Engineer: What is the target, and where does the binder sit?

Analyst: It is a glutaredoxin from Carboxydocella. The binder, a nanobody, is modelled against a stretch of strand and the helices and loops beside it. Every structure and every effect on binding here is computed, not measured.

Engineer: The target sequence is MDKKFKITVYSKENCCLCDKAKAIIDRVKRYWELEVEEVDITMDPQLFELYKEKIPVVAIDGEPIFFGKISELWLKRELARRGE

The starting nanobody is QVQLQESGGGLVQAGGSLRLSCAASGGTSGFSVMAWFRQAPGKAREFAAGINWAFGTTDYEDSVKGRFTISRDNAKNTMYLQMNSLKPEDTAVYYCAAGPPNYGRLSREPDYYDYWGKGTQVTVSS

Backbone model:
Amino acid sequence: MDKKFKITVYSKENCCLCDKAKAIIDRVKRYWELEVEEVDITMDPQLFELYKEKIPVVAIDGEPIFFGKISELWLKRELARRGE
Amino acid sequence: QVQLQESGGGLVQAGGSLRLSCAASGGTSGFSVMAWFRQAPGKAREFAAGINWAFGTTDYEDSVKGRFTISRDNAKNTMYLQMNSLKPEDTAVYYCAAGPPNYGRLSREPDYYDYWGKGTQVTVSS
């Protein structure tokens, strides 16, 4: 039985690494059922202070796991482990 | 190629202190998640302490909580484990471990760590 995951991408506009992270997540959608949302950190001062030096931050089911340059291999591994 | 080298082990009397070091070298960026595992004679390798620089968190196995403190010196690319109030039960080979770059999950499971040192012996006499 395939598990559905909620993926949150903390990002901002004009962020090359954020665009790359979204592309990786989009490719991974072919293998897992993902509900993806994007949160603009500039809209929340607390999020901005927390993540401004780390974006993109990718959270799985509310837990921040990946940041900066995202590895597709490690994202797949993390989802596989959570689906077991 | 990435190498982790532990140092600072030795023989100490119960109640004493030791400070372990783990120096990282090789061609990779600094690691975000690093941990200490330990293996007592005849037992499985077990998590002792871990640190996540990216999200500013630490985790300690219950039996070492309050006695061990994990830290990192980014300038030296070196992780430390300060071990106070040592007990004979702390006798083990201590291994340094590191996760992949840009991966911020601090885990107690050895399978989450790609890089391992060779270990340093800590012996606590009664």

Numbering is sequential along each chain, with no antibody scheme. What touches what?

Analyst: The binder's CDR3 loop runs along the target's I65, F66 and F67, pairing backbone to backbone, and reaches its helix residues W74, E78 and R81. CDR1 and CDR2 also meet the target's F67. Substitutions are always in the binder, and the residues they contact are the target's.

Engineer: The first round is G104L+Y112E, both in CDR3. G104 makes a backbone hydrogen bond with I65, and Y112 packs on R81. In the model, does the complex tighten or loosen?

Analyst: It tightens, so this becomes the current lead. L104 keeps the backbone bond and packs against P64, I65, F66 and F67, while E112 forms a salt bridge with R81. The binder's F55 also shifts from F67 toward Y51. Covering a hydrophobic patch and pairing charges could both help, and their shares can't be separated.

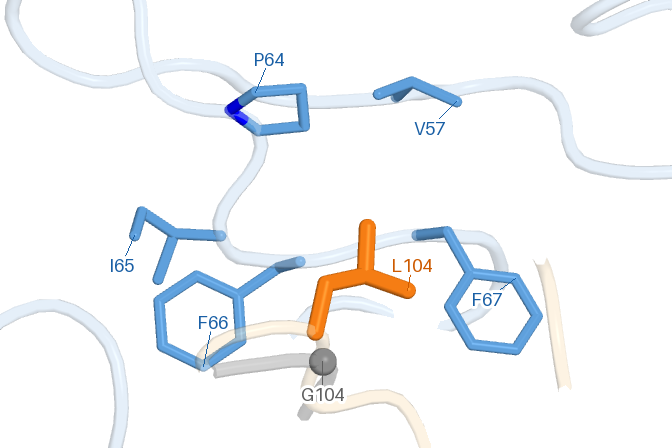
G104L beside the target's P64, I65, F66 and F67, with the old side chain gray, the new one orange and target residues blue. Each close-up shows one of several predicted models, with close polar atoms joined by dashes; some don't hold up in repeat predictions, and the text doesn't count them.

Engineer: Next is N102V+L104V. N102, in CDR3, pairs with the backbone of F67 and packs on that residue, and L104 covers P64 through F67. Is binding predicted to strengthen or weaken?

Analyst: It is predicted to weaken sharply, and no reliable pose emerges. Valine is short and branches close to the backbone, so it may lose leucine's reach at 104 or crowd the pairing at 102.

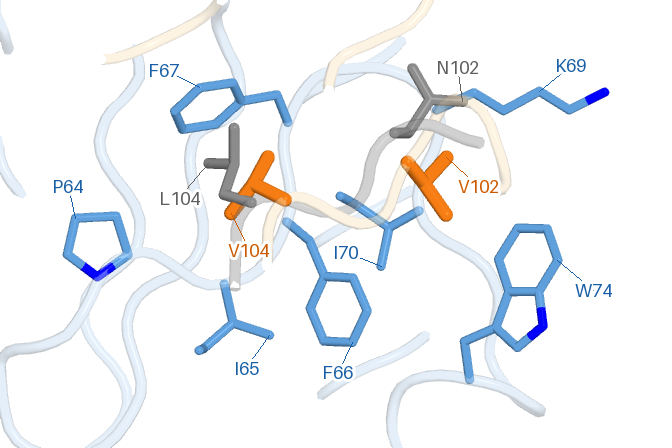
N102V+L104V near the target's P64, I65, F66 and F67.

Engineer: S32A+P100D changes S32 in CDR1, which rests on F67, and P100 in CDR3, which rests on W74. Should I worry about binding?

Analyst: Yes, it is predicted to worsen, and the binder's placement becomes uncertain. Aspartate probably suits a tryptophan ring less well than proline does, though losing the serine hydroxyl may also matter.

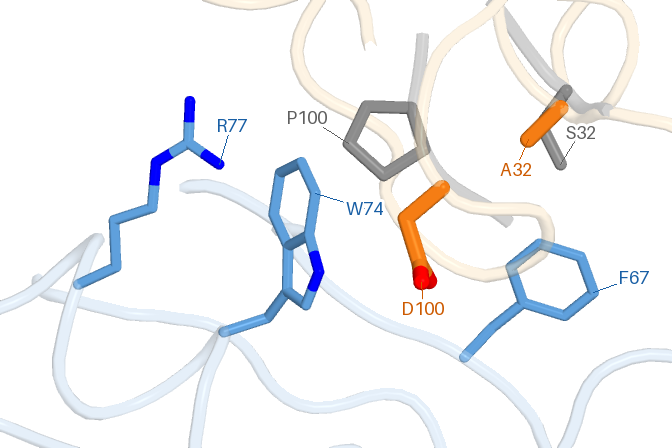
S32A+P100D with the target's F67, W74 and R77.

Engineer: In L104F+R105E, L104 leaves its hydrophobic patch to a phenylalanine. R105, in CDR3, packs on I65 near the like charges of R81 and R82. Can this out-bind the current lead?

Analyst: No, it falls far short in the prediction, without a dependable pose. Glutamate could relieve that repulsion, but the target's acidic E63 and E78 are also nearby. The ring at 104 might also fit poorly.

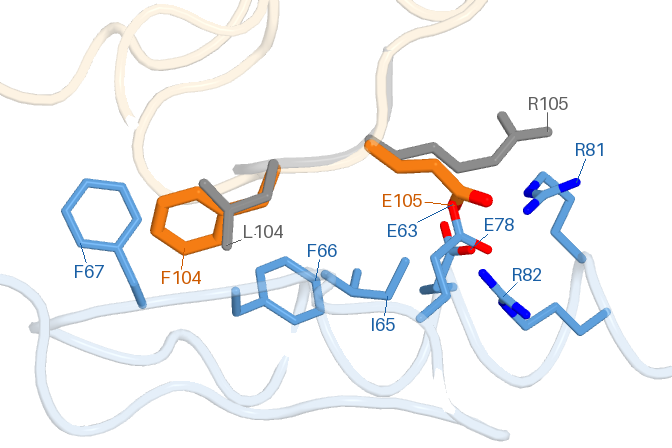
L104F+R105E laid onto the earlier design's pose, with the target's E63, I65, F67, E78, R81 and R82.

Engineer: N52, in CDR2, has no steady contact, while N102 lies along F67. Verdict on N52D+N102H?

Analyst: Detrimental, in the model. D52 makes no steady contact either. H102 keeps the backbone pairing, adds a hydrogen bond to the F67 backbone and packs on K69, while the binder's E112 loses its salt bridge with R81. That loss might contribute.

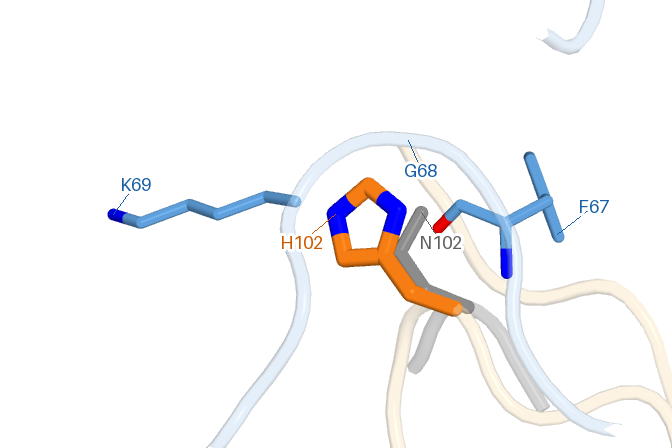
N102H near the target's F67, G68 and K69.

Engineer: N102R+E112L replaces the asparagine against F67 and the glutamate paired with R81. Should it go into affinity maturation?

Analyst: No, it seems to undermine predicted binding badly, and the model settles on no clear pose. Arginine would put positive charge near the target's K69, and leucine cannot form the salt bridge. Either could be responsible.

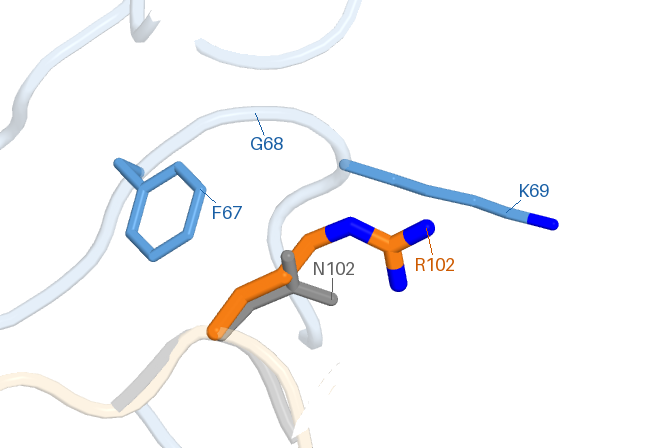
N102R near the target's F67, G68 and K69.

Engineer: What about N102H alone, at that same contact with F67? Does the modelled complex tighten or loosen?

Analyst: It loosens, so histidine is unfavorable even without N52D. H102 holds the backbone pairing, adds a hydrogen bond to the F67 backbone and packs on F67 and K69. These contacts don't explain the decline.

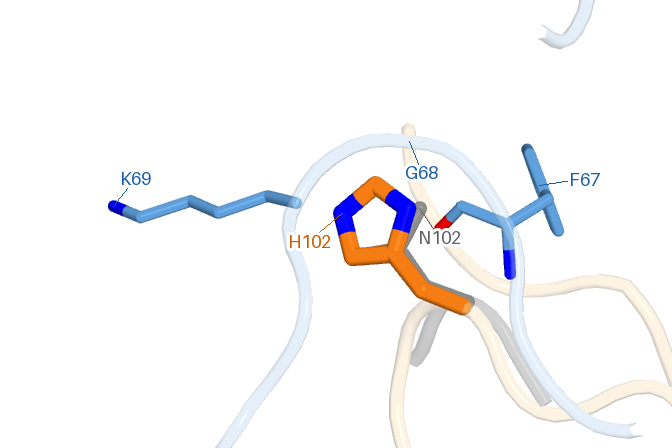
N102H alongside the target's F67, G68 and K69.

Engineer: Now S32D+F55Y. S32 touches F67, and F55, in CDR2, packs on L50, Y51 and K54. Is predicted binding stronger or weaker?

Analyst: Much weaker, with no trustworthy pose. Both substitutions make packing side chains more polar, which may be costly if the charge or hydroxyl is shielded from water without a partner.

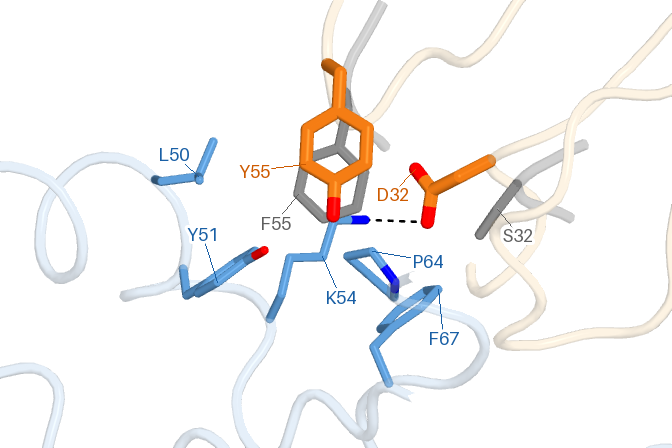
S32D+F55Y with the target's L50, Y51, K54 and F67.

Engineer: Take S32D by itself, replacing the serine against F67. Could it wreck binding?

Analyst: Yes, binding is predicted to worsen greatly, and again the pose is unresolved. A carboxylate is probably a poor neighbor for that aromatic ring. Since S32D suffices for a large loss, the previous round says little about F55Y.

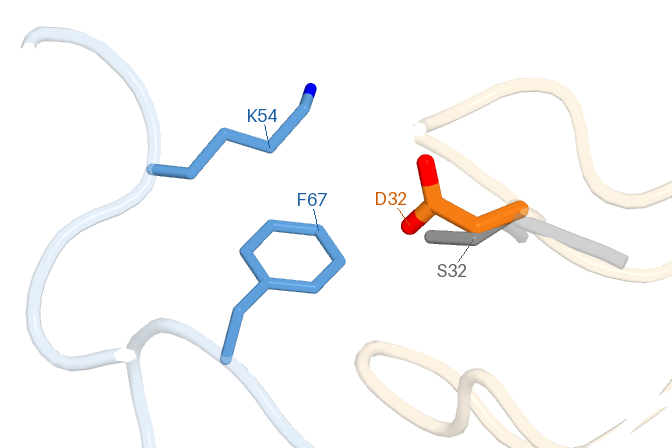
S32D near the target's K54 and F67.

Engineer: L104W swaps the leucine covering P64 through F67 for tryptophan. Can it beat the current lead?

Analyst: No, it is predicted to fall far behind, and the binder finds no convincing placement. Tryptophan is largely hydrophobic too, so shape is the likelier problem. Its broad, rigid rings may not fit while the backbone stays paired with I65.

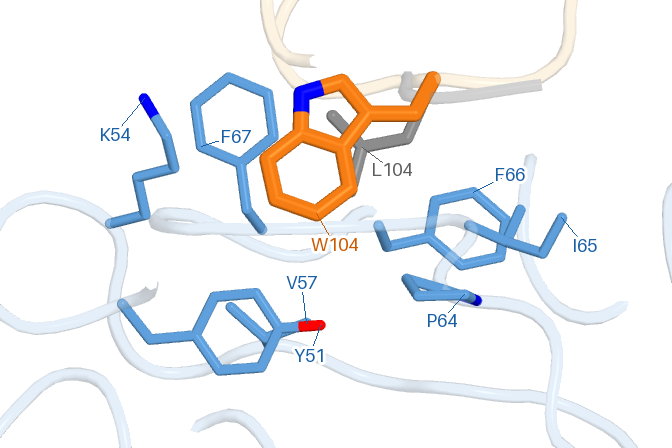
L104W among the target's V57, P64, I65, F66 and F67.

Engineer: S32A+L104V trims both the serine on F67 and the leucine on the hydrophobic patch. Verdict?

Analyst: Strongly detrimental in the prediction, with no reliable pose. Both variants carrying V104 fare very badly, consistent with valine fitting less well than leucine, but neither substitution here has been isolated.

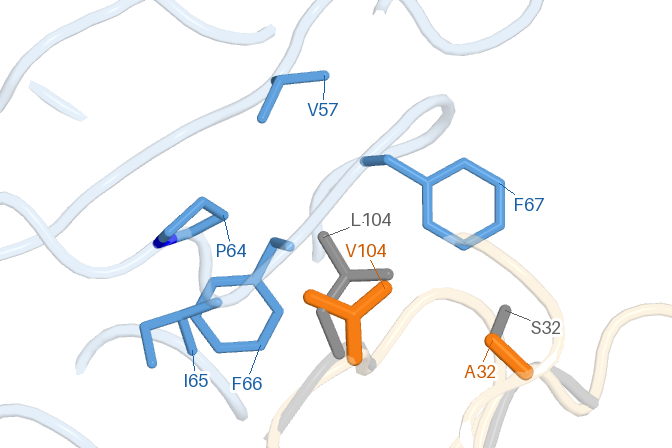
S32A+L104V with the target's V57, P64, I65, F66 and F67.

Engineer: Y103, in CDR3, packs on I65 and F66 and hydrogen-bonds to E78, and L104 packs next to it. Is Y103D+L104R worth carrying into maturation?

Analyst: No, predicted binding drops steeply, and the model can't place the binder with confidence. Both substitutions bring charge to a hydrophobic surface, and aspartate could also repel E78, the tyrosine's former partner.

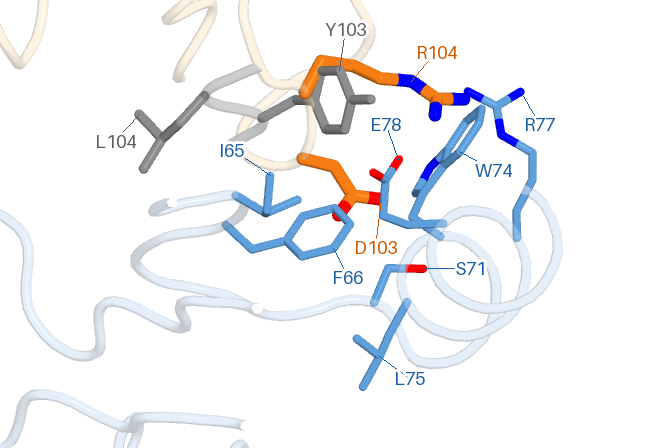
Y103D+L104R laid onto the earlier design's pose, with the target's I65, F66, W74 and E78.

Engineer: N102D keeps the shape of the asparagine lying along F67. Is the modelled complex tighter or looser?

Analyst: Far looser, with no dependable pose. Aspartate adds a negative charge and gives up the amide's ability to donate hydrogen bonds. In the starting design N102 also hydrogen-bonds to the F67 backbone, so a neutral donor may be what suits this spot.

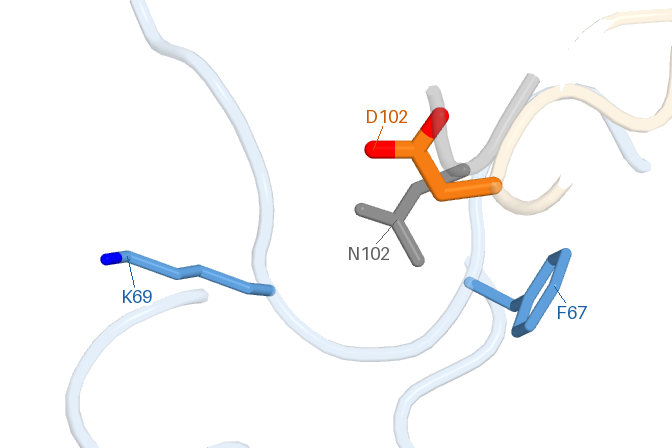
N102D near the target's F67 and K69.

Engineer: S32L+N102Q lengthens two side chains that touch F67. Is it predicted to strengthen or weaken binding?

Analyst: To weaken it greatly, leaving the pose uncertain. Glutamine keeps the amide but may hold it too far out, and the branched leucine may sit awkwardly against the ring.

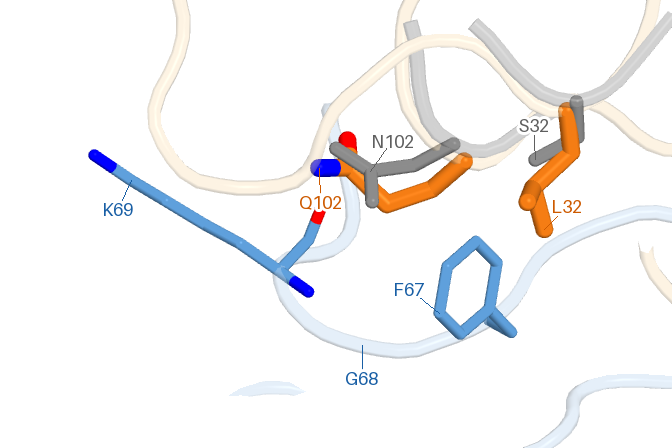
S32L+N102Q near the target's F67, G68 and K69.

Engineer: S32Q+N102F changes the same two neighbors of F67. Is that cause for worry?

Analyst: Yes, binding is predicted to decline, though the pose survives. Q32 and F102 both pack on F67, and the backbone pairing holds, so larger side chains can be accommodated. The binder's F55 loses contact with the target's K54, perhaps reflecting a small shift in the fit.

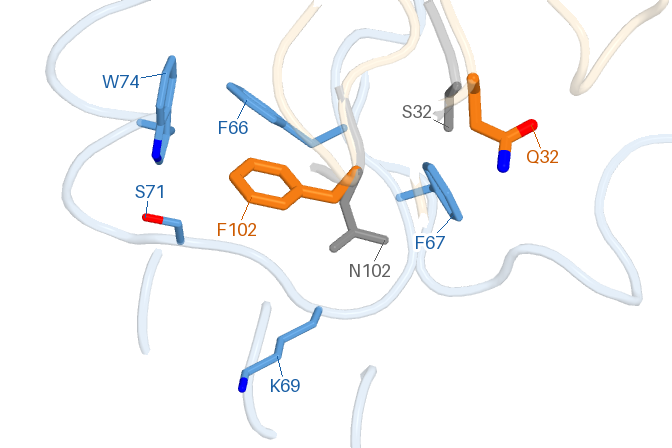
S32Q+N102F with the target's F66, F67, K69 and W74.

Engineer: Next comes R105K+E112Y. R105 packs on I65 close to R81 and R82, and E112 has its salt bridge with R81. Can this variant out-bind the current lead?

Analyst: Yes, it is predicted to, and both substitutions carry forward. K105 still packs on I65 and gains a salt bridge with E63, remaining near R82 but no longer close to R81. The restored Y112 packs on R81, and the binder's D111 gains a hydrogen bond with R81 involving backbone. Better charge placement may explain the gain, and the salt bridge at 112 appears dispensable.

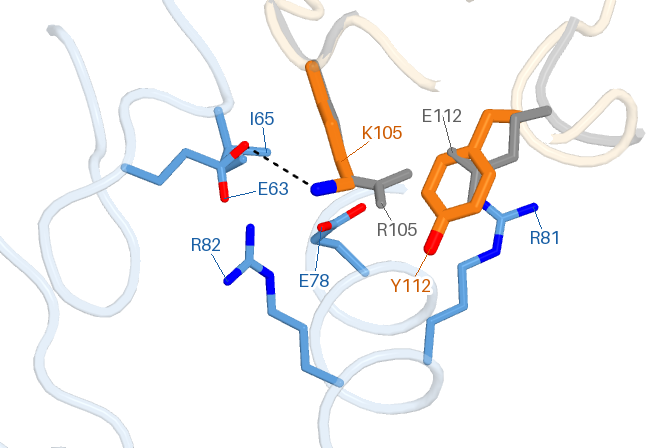
R105K+E112Y with the target's E63, I65, E78, R81 and R82.

Engineer: P100 rests on W74, and K105 pairs with E63 and packs on I65. What is the verdict on P100L+K105M?

Analyst: Detrimental, as modelled. L100 still touches W74, M105 packs on E63 and I65, and the binder's N102 gains a hydrogen bond to the K69 backbone. But the salt bridge is gone. That may be the cost, or the loop may miss proline's rigidity.

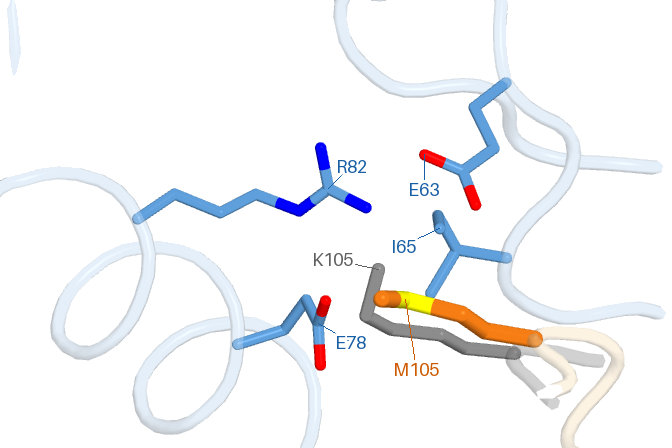
K105M with the target's E63, I65, E78 and R82.

Engineer: Y115, in CDR3, has no steady contact with the target. Does Y115W belong in affinity maturation?

Analyst: Yes, it seems to boost predicted binding, and it becomes the current lead. W115 only grazes W74, while the binder's A54 regains its packing on F67. So light a contact hardly explains the gain, and the larger ring may act indirectly by steadying the loop.

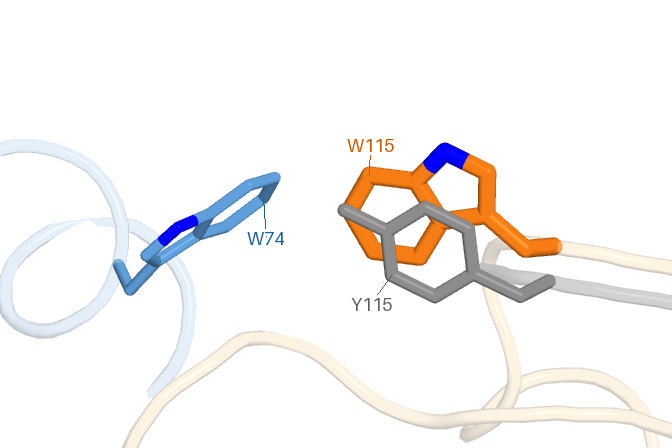
Y115W near the target's W74.

Engineer: S32D+Y112L replaces the serine on F67 and the tyrosine on R81. Does the complex tighten or loosen in the model?

Analyst: It loosens greatly, with no credible pose. S32D alone was already very damaging in an earlier lead, so it probably contributes here, and the effect of Y112L remains unknown.

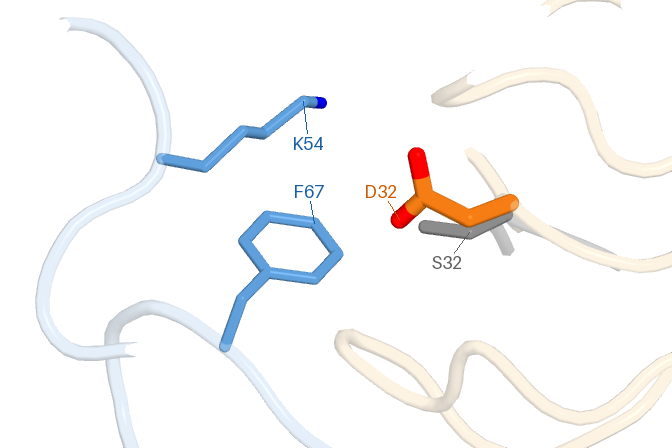
S32D beside the target's K54 and F67.

Engineer: Which design is best overall?

Analyst: The one carrying G104L+R105K+Y115W, with Y112 as at the start. It is predicted to bind far better than the starting nanobody, although confidence in its interface is only moderate. Its sequence is QVQLQESGGGLVQAGGSLRLSCAASGGTSGFSVMAWFRQAPGKAREFAAGINWAFGTTDYEDSVKGRFTISRDNAKNTMYLQMNSLKPEDTAVYYCAAGPPNYLKLSREPDYYDWWGKGTQVTVSS

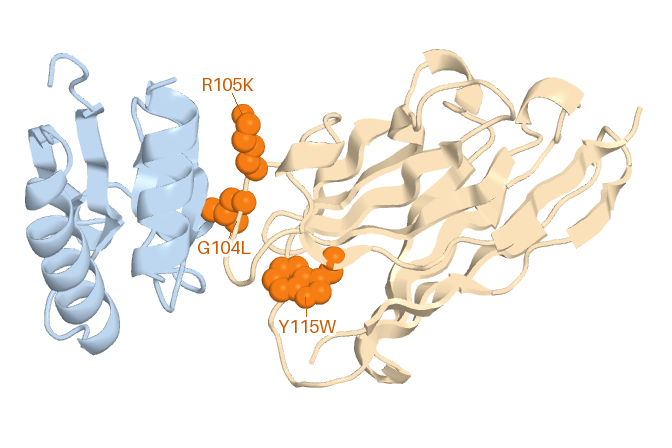
The whole final complex, with the target pale blue, the binder pale orange and side chains that differ from the start as orange spheres.

Engineer: So what does this target want from a binder?

Analyst: The predictions favor a CDR3 that pairs its backbone with the target's I65 and F67 through binder positions 104 and 102. Asparagine does best at 102, tyrosine at 103 packs on the strand and hydrogen-bonds to E78, and leucine at 104 covers the hydrophobic patch. Lysine at 105 reaches E63, though its support comes from paired substitutions.

Around that core, the favored design keeps the binder's S32 against F67, F55 against Y51 and K54, P100 on W74 and Y112 on R81. Its D114 forms a salt bridge with R77, and tryptophan does better than tyrosine at 115.

The clearest things to avoid are aspartate at 32 or 102, histidine at 102 and tryptophan at 104, each predicted to weaken binding on its own. The model favors uncharged, well-fitting side chains around the target's F67, with charges placed toward the edges, where they have partners.